Client: My target is a putative transcriptional regulator from Paenibacillus, possibly just one domain of it: MLIRSNLKKLIEPKGLSVRKVARDINYRLGSVQDMYNDQMERYPRELLTKLCVYLECNIGDLLVLDEEKTTEE

The starting design is a nanobody: DVQLQASGGGSVQAGGSLRLSCVASQNISSFIAMGWYRQVPGSQRERVALIIDDGIISAGSVEGRFTISRDNAKNSIYLQMNNLKPEDSAVYYCRAYLRSYYWGQGTQVTVSS

Folding the sequences together gives this model.
Amino acid sequence: MLIRSNLKKLIEPKGLSVRKVARDINYRLGSVQDMYNDQMERYPRELLTKLCVYLECNIGDLLVLDEEKTTEE
Amino acid sequence: DVQLQASGGGSVQAGGSLRLSCVASQNISSFIAMGWYRQVPGSQRERVALIIDDGIISAGSVEGRFTISRDNAKNSIYLQMNNLKPEDSAVYYCRAYLRSYYWGQGTQVTVSS
């Protein structure tokens, strides 16, 4: 069971590129890219806050526990 | 904790302009984000502009007609509204994020044909 970033699924339907998101929230492109690719090991509070405000979503929309990979309780 | 005072609303003919102001009770350079929202009766508040951190401007659903700006010296953000249309008539609210979110009091904008 692993916490996953849902950033890709949140921005694709809106037609937003990673580059535009990084500019709009004033955050390092590499970090937003890592989050988009679900390759971020540590999630900065500032990045999470900016993304939730920008996308008008809750933290549970942005970070999800990957329940498709667990069949145990 | 944070108080926001919105002003500058009023009545204007279609095609006209208005500038809304929002003054904060704290230094706005410390805010994560500030924005403008509008609401017509029976609808949810709609975001029309957002500024995150210092100097970044995000366009809302009113592309090209509304511009958000900030003045740190006056602890204020502004919404410049150009080429106003009757469908822009609404109560306009400012919002801020610091440790929590805060709403200002609304200011009415009425655009006549």

How does it sit?

Consultant: The structures are models and every verdict on binding is a prediction drawn from them, not a measurement. Numbering is sequential along each chain, rather than by an antibody scheme.

In the binder's CDR2, Leu50 lies against target Val53 and Tyr54, and Ile52 against target Ile25 and Lys50. Binder Asp53 hydrogen-bonds to target Asn26 and forms a salt bridge with target Lys50, close to the target's negative Glu46. Ile32 in CDR1 meets target Thr49, and Tyr97 in CDR3 meets target Val53. Framework Arg47 hydrogen-bonds to the target backbone at Val53 and Tyr54 and rests on target Glu56.

Client: In I32V/A33G/G55S, Ile32 touches target Thr49, Ala33 grazes target Val53, and Gly55 has no stable contact. Does this compromise binding relative to the start?

Consultant: No, it's a predicted improvement and becomes the current lead. Val32 still meets target Thr49, while Gly33 makes no lasting contact. Ser55 hydrogen-bonds to the backbone of target Arg23 and leans on target Asp24, and binder Tyr37 gains a hydrogen bond to target Glu56. The new serine hydroxyl may help, but no mutation can take the credit alone.

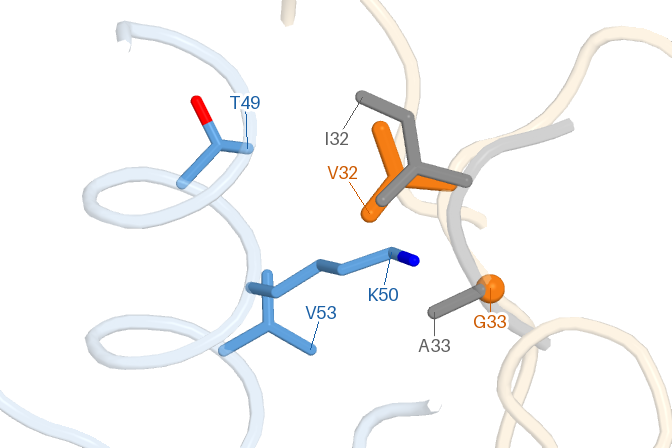
I32V/A33G near target Thr49, Lys50 and Val53, with old side chains gray, new ones orange and target residues blue. Only one of the repeated predictions is pictured each time, with dashes for its possible hydrogen bonds; the text goes by what most predictions agree on, which may be fewer bonds.

Client: L50Y/D53P/R99K replaces Leu50, on target Val53 and Tyr54, Asp53, bonded to target Asn26 and Lys50, and the unengaged Arg99. Is it true that binding would be unaffected?

Consultant: No, predicted binding would drop sharply, and the variant has no reliable placement. Proline cannot supply aspartate's salt bridge, and tyrosine may crowd the leucine's space.

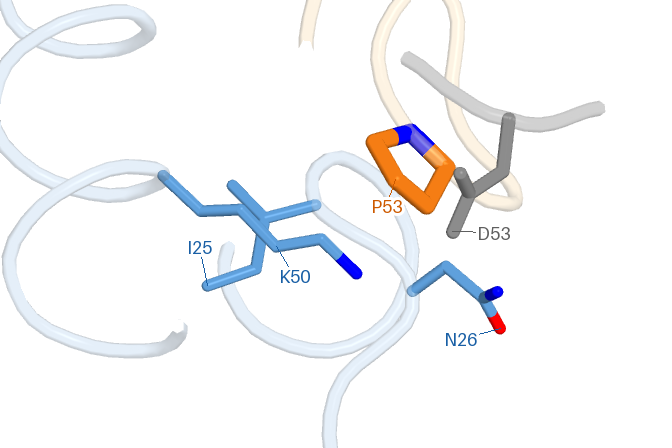
D53P laid onto the earlier design's pose, with target Ile25, Asn26 and Lys50.

Client: Tyr97 rests on target Val53, while Arg99 has no regular partner. How does Y97W/R99K look for binding?

Consultant: Poor; modelled binding deteriorates. Trp97 still reaches target Val53 and Lys99 stays free, but binder Tyr37 loses its bond to target Glu56. The larger ring may disturb that neighbouring contact.

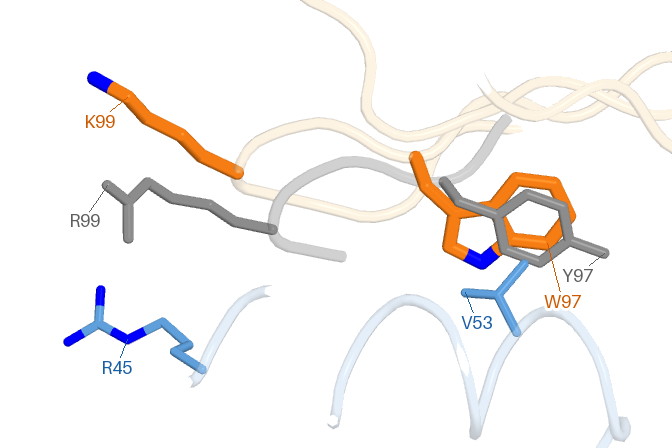
Y97W/R99K with target Arg45 and Val53.

Client: L50Y/D53R changes the leucine on target Val53 and Tyr54 and the aspartate holding target Asn26 and Lys50. Is this variant a poorer binder than the current lead?

Consultant: Yes, it is predicted to be far poorer, with no dependable docking. Arginine would put a positive charge beside target Lys50, though the bulky tyrosine could also be responsible.

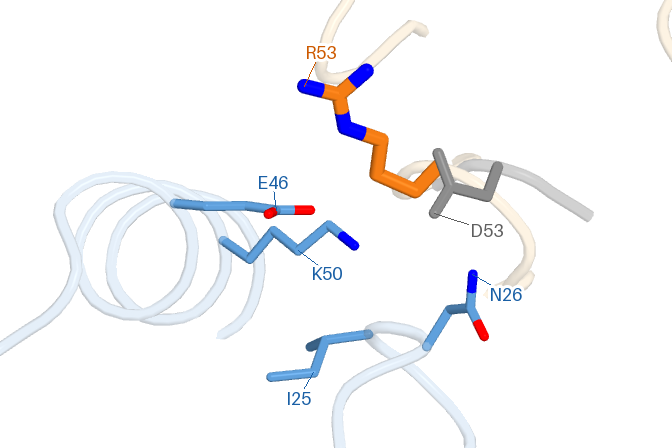
D53R laid onto the earlier design's pose, with target Ile25, Asn26, Glu46 and Lys50.

Client: Leu50 covers target Val53 and Tyr54, Ile52 target Ile25 and Lys50, and Ser55 target Arg23 and Asp24. What is the expected affinity change for L50A/I52V/S55E?

Consultant: A large predicted decrease, without a trustworthy pose. Trimming two hydrophobic side chains probably loosens the packing, and glutamate may repel target Asp24.

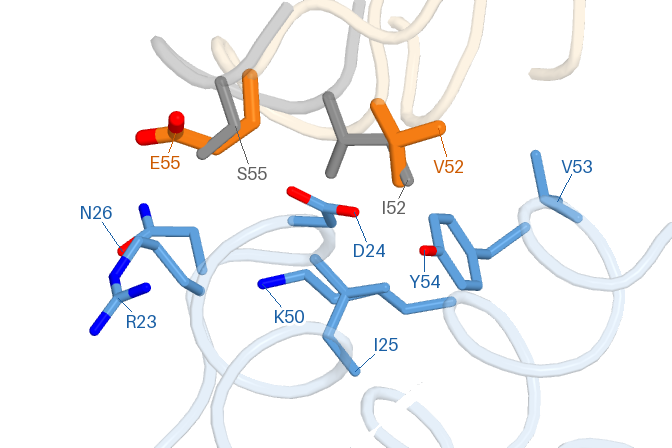
I52V/S55E among target Arg23, Asp24, Ile25 and Lys50.

Client: L50Y/D53N again alters the contacts with target Val53, Tyr54, Asn26 and Lys50. Does it compromise binding?

Consultant: Yes, severely in the prediction, and no convincing complex emerges. Asparagine keeps aspartate's shape but lacks the charge for a salt bridge. Its effect cannot be separated from the tyrosine's.

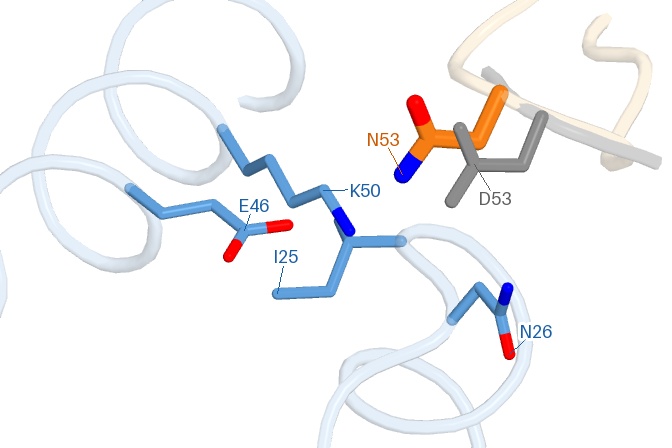
D53N beside target Ile25, Asn26, Glu46 and Lys50.

Client: Ile52 meets target Ile25 and Lys50, Asp53 target Asn26 and Lys50, and Tyr97 target Val53. Would I52L/D53E/Y97I leave binding unaffected?

Consultant: No, computed binding would fall steeply. Leu52 and Ile97 keep the old partners, and Leu52 adds target Val53. Glu53 touches target Lys50 without the salt bridge, loses target Asn26 and sits near target Glu46. Binder Leu50 also leaves target Tyr54. Charge alone seems insufficient, as one extra carbon may misplace the carboxylate.

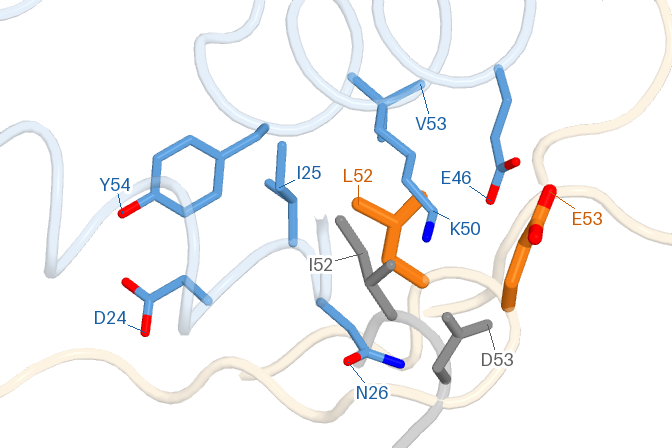
I52L/D53E with target Ile25, Asn26, Glu46, Lys50 and Val53.

Client: How does V32K/D53N/Y97H look? Val32 contacts target Thr49, Asp53 target Asn26 and Lys50, and Tyr97 target Val53.

Consultant: Very poor; predicted binding deteriorates greatly, and the new contacts are uncertain. The variant removes a negative charge and adds a positive one near target Lys50, plausibly an unfavorable exchange.

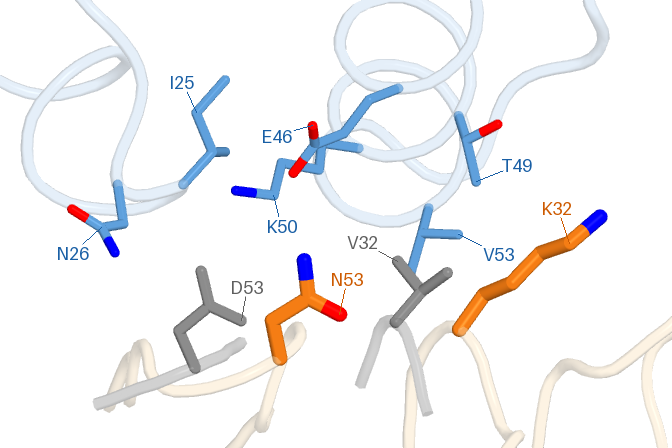
V32K/D53N near target Asn26, Glu46, Thr49 and Lys50.

Client: D53R/S55G replaces the side chains bonded to target Asn26 and Lys50 and to the target's Arg23 backbone. Is it a poorer binder?

Consultant: Yes, it is expected to be much poorer. Its position on the target is unresolved, perhaps because two polar anchors disappear together.

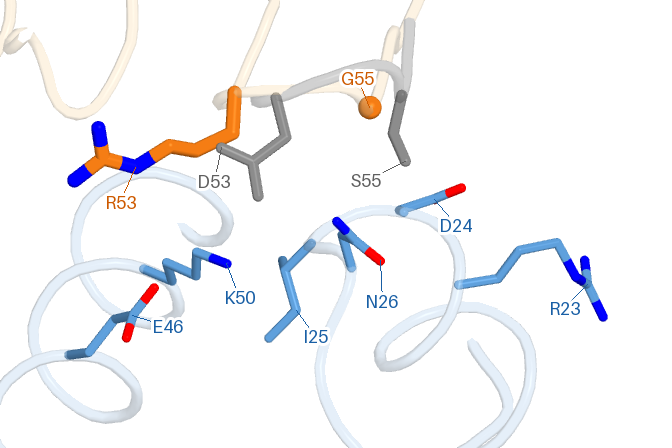
D53R/S55G with target Arg23, Asp24, Asn26 and Lys50.

Client: D53T/S55D changes those same partners of target Asn26, Lys50 and Arg23. What is the expected affinity change?

Consultant: A large decrease is predicted. Thr53 only brushes target Lys50, while Asp55 takes over the bond to target Asn26. Binder Arg95 gains a salt bridge to target Glu56, but binder Arg47 loses its bond to the target's Val53 backbone. Moving the carboxylate along the loop apparently cannot reproduce the original arrangement.

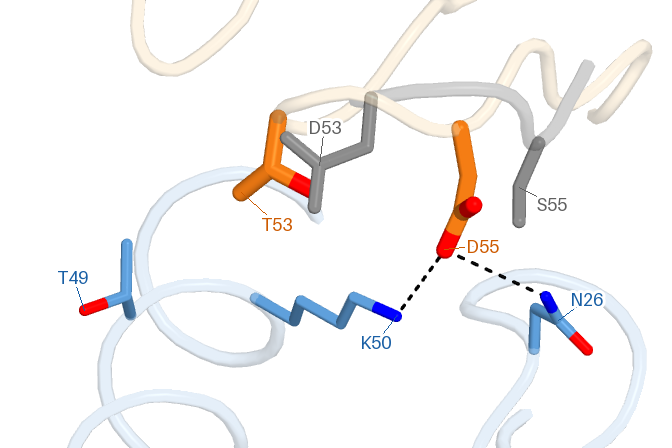
D53T/S55D with target Asn26, Thr49 and Lys50, the old binder laid onto the new pose.

Client: With Asp53 on target Asn26 and Lys50, and Ser55 on target Arg23 and Asp24, does D53G/S55N compromise binding?

Consultant: Yes, modelled binding weakens. Asn55 bonds to the target backbone at both Arg23 and Asp24, but Gly53 hardly reaches target Lys50, and binder Tyr37 loses its bond to target Glu56. The extra backbone bond may only partly offset these losses.

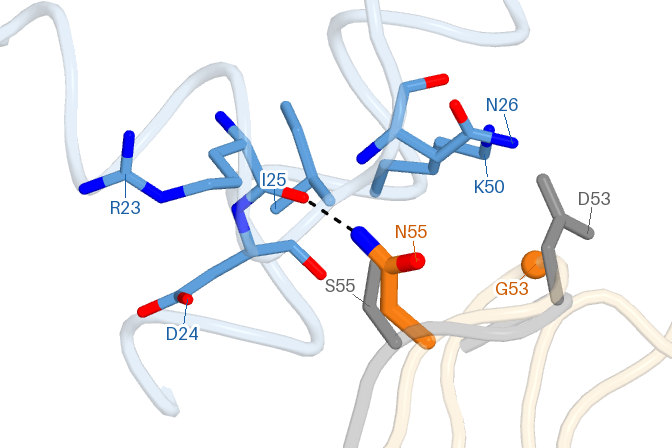
D53G/S55N beside target Arg23, Asp24, Asn26 and Lys50.

Client: L50I/D53I/S55R replaces those two polar residues and the leucine on target Val53 and Tyr54. Is it true that binding would be unaffected?

Consultant: No, it is predicted to drop heavily, with no credible binding geometry. Isoleucine cannot make Asp53's polar bonds, and arginine may be too large for the serine's site.

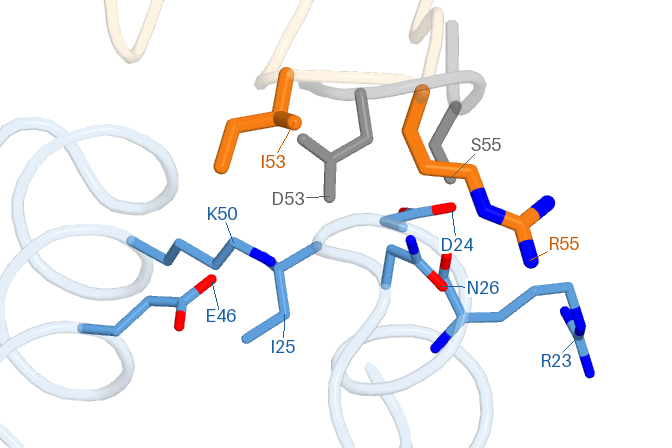
D53I/S55R near target Arg23, Asp24, Asn26 and Lys50.

Client: Ile56 has no consistent contact, and Ile57 lies against target Asp24 and Tyr54. How does I56L/I57S look?

Consultant: Promising: predicted binding improves, making this the current lead. Leu56 skims target Asp24, Ser57 stays against it, and binder Arg47 now packs against target Tyr54. A small polar residue may suit the acidic neighbour and leave room for the arginine, though neither mutation is tested alone.

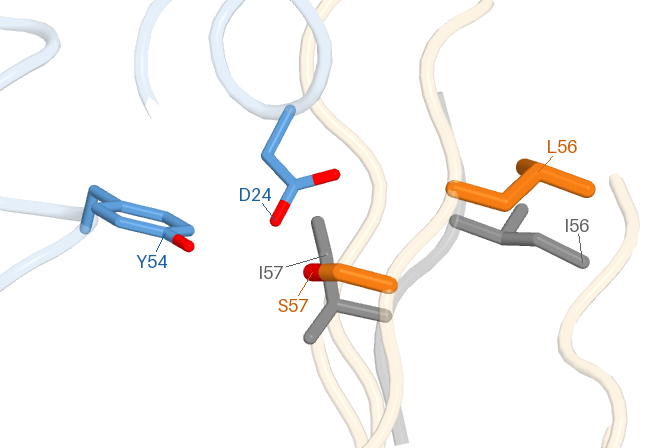
I56L/I57S with target Asp24 and Tyr54.

Client: Asp53 still holds target Asn26 and Lys50, and Leu56 grazes target Asp24. Is D53K/L56N a poorer binder than the current lead?

Consultant: Yes, poorer by prediction. Lys53 makes only glancing contact with target Ile25, Asn26 and Lys50, and Asn56 has no stable partner. Binder Val32 and Leu50 pick up target Val53, which apparently does not repay the lost salt bridge and hydrogen bond.

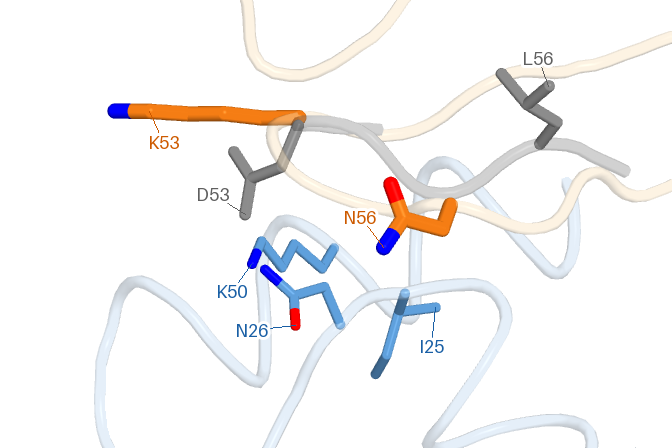
D53K/L56N near target Ile25, Asn26 and Lys50.

Client: Leu50 now rests on target Tyr54, Ser57 on target Asp24, and Tyr97 on target Val53. What affinity change is expected for L50F/S57R/Y97Q?

Consultant: A large computed decrease. All three positions keep their partners, and Arg57 even forms a salt bridge with target Asp24, although it approaches the positive target Arg23. The contacts don't readily explain so large a loss.

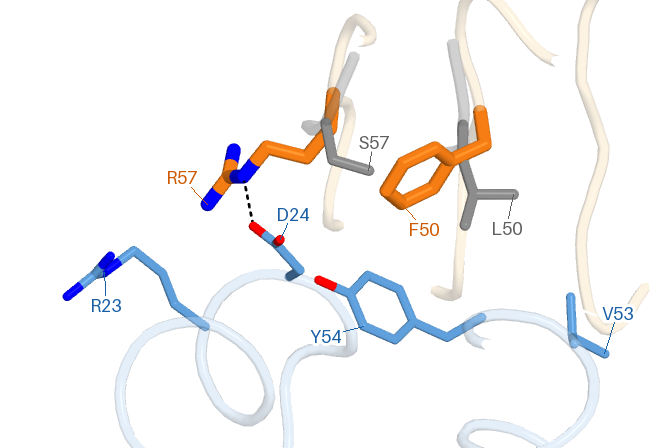
L50F/S57R with target Arg23, Asp24, Val53 and Tyr54.

Client: Does S57G/Y97W, replacing the serine on target Asp24 and the tyrosine on target Val53, compromise binding?

Consultant: Yes, it is predicted to. Gly57 scarcely meets target Asp24, while Trp97 keeps target Val53. Binder Ser55 loses its bond to target Arg23, and binder Tyr37 its bond to target Glu56. Both tryptophan variants share that last loss, suggesting the larger ring is involved.

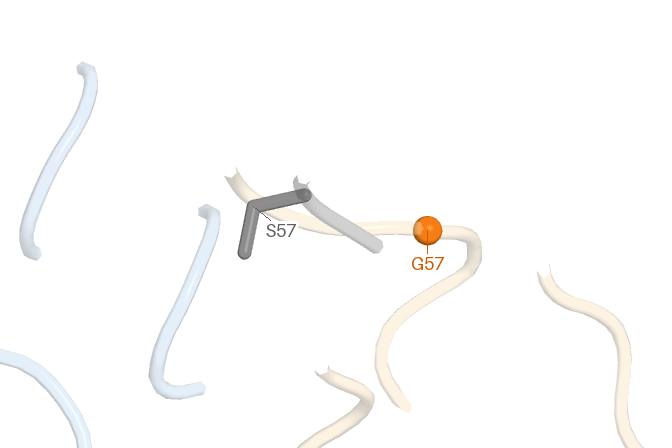
S57G, with the old binder laid onto the new pose.

Client: Val32 sits on target Thr49 and Leu50 on target Tyr54. Would V32K/L50I leave binding unaffected?

Consultant: No, modelled binding would drop a long way. Lys32 just brushes target Thr49, and Ile50 only skims target Val53 and Tyr54. A long charged chain and a shifted branch point probably both fit less snugly.

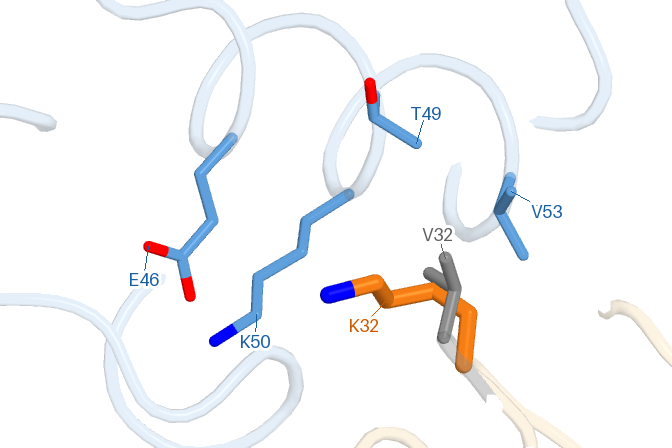
V32K among target Glu46, Thr49, Lys50 and Val53.

Client: How does I52L/S55N look, given Ile52 on target Ile25 and Lys50, and Ser55 on target Arg23 and Asp24?

Consultant: Poor; predicted binding deteriorates sharply. Leu52 trades target Lys50 for target Val53. Asn55 keeps the backbone bond but shifts from target Asp24 to target Asn26, and binder Arg47 loses its salt bridge to target Glu56. Even modest changes of shape may unseat this loop.

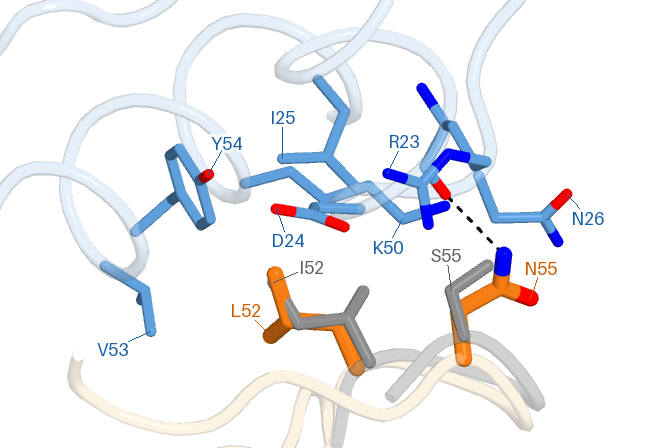
I52L/S55N with target Arg23, Asp24, Ile25, Asn26, Lys50 and Val53.

Client: Neither Ser58 nor Tyr101 of the binder steadily touches the target. Is S58Y/Y101S a poorer binder than the current lead?

Consultant: No, it is predicted to be a better binder and takes the lead. Neither Tyr58 nor Ser101 makes a lasting contact, so the contacts leave this gain unexplained.

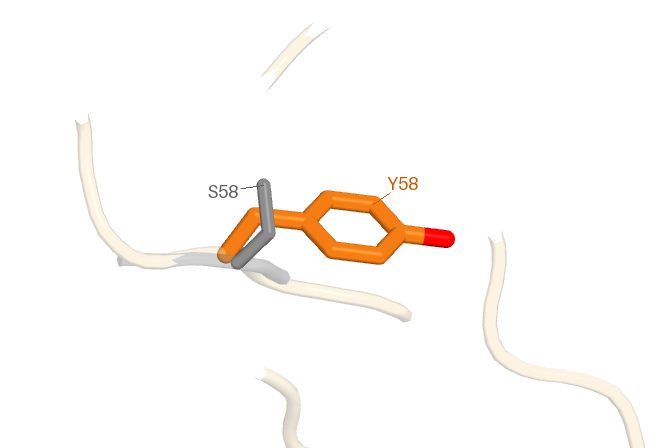
S58Y, with no target residue near enough to draw.

Client: Which design is best overall?

Consultant: The one carrying I32V/A33G/G55S, I56L/I57S and S58Y/Y101S. Its interface is confidently modelled, and its predicted binding is far better than the start's: DVQLQASGGGSVQAGGSLRLSCVASQNISSFVGMGWYRQVPGSQRERVALIIDDSLSYAGSVEGRFTISRDNAKNSIYLQMNNLKPEDSAVYYCRAYLRSSYWGQGTQVTVSS

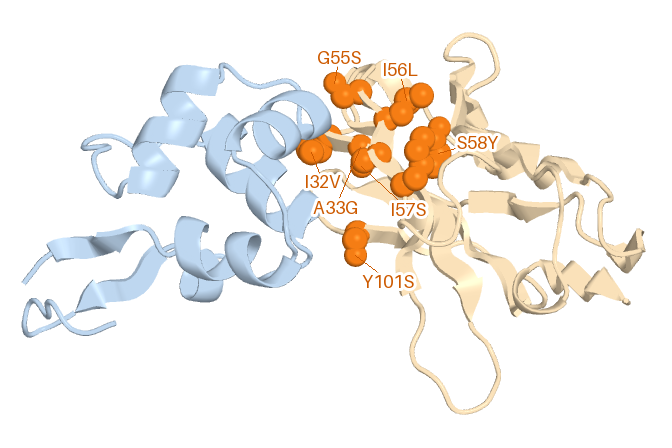
The final complex, with the target pale blue, the binder pale orange and side chains that differ from the start as orange spheres.

Client: What does this target want from a binder?

Consultant: The predictions favor closely fitted hydrophobic packing against its helices: binder Val32 on target Thr49, Leu50 on target Tyr54, Ile52 on target Ile25 and Lys50, and Tyr97 on target Val53.

Around that patch they favor precise polar contacts. The binder's short, acidic Asp53 engages target Asn26 and Lys50. Its small Ser55 and Ser57 fit against target Asp24, with Ser55 also bonding to the target's Arg23 backbone. Framework Tyr37 and Arg47 hold target Glu56, and the arginine grips the nearby backbone too.

They disfavor replacing binder Asp53, reshaping Leu50 or Ile52, and putting lysine at 32 or tryptophan at 97. Because the mutations always come in groups, these are inferred patterns. Every predicted gain leaves Leu50, Ile52, Asp53 and Tyr97 intact and changes the residues around them.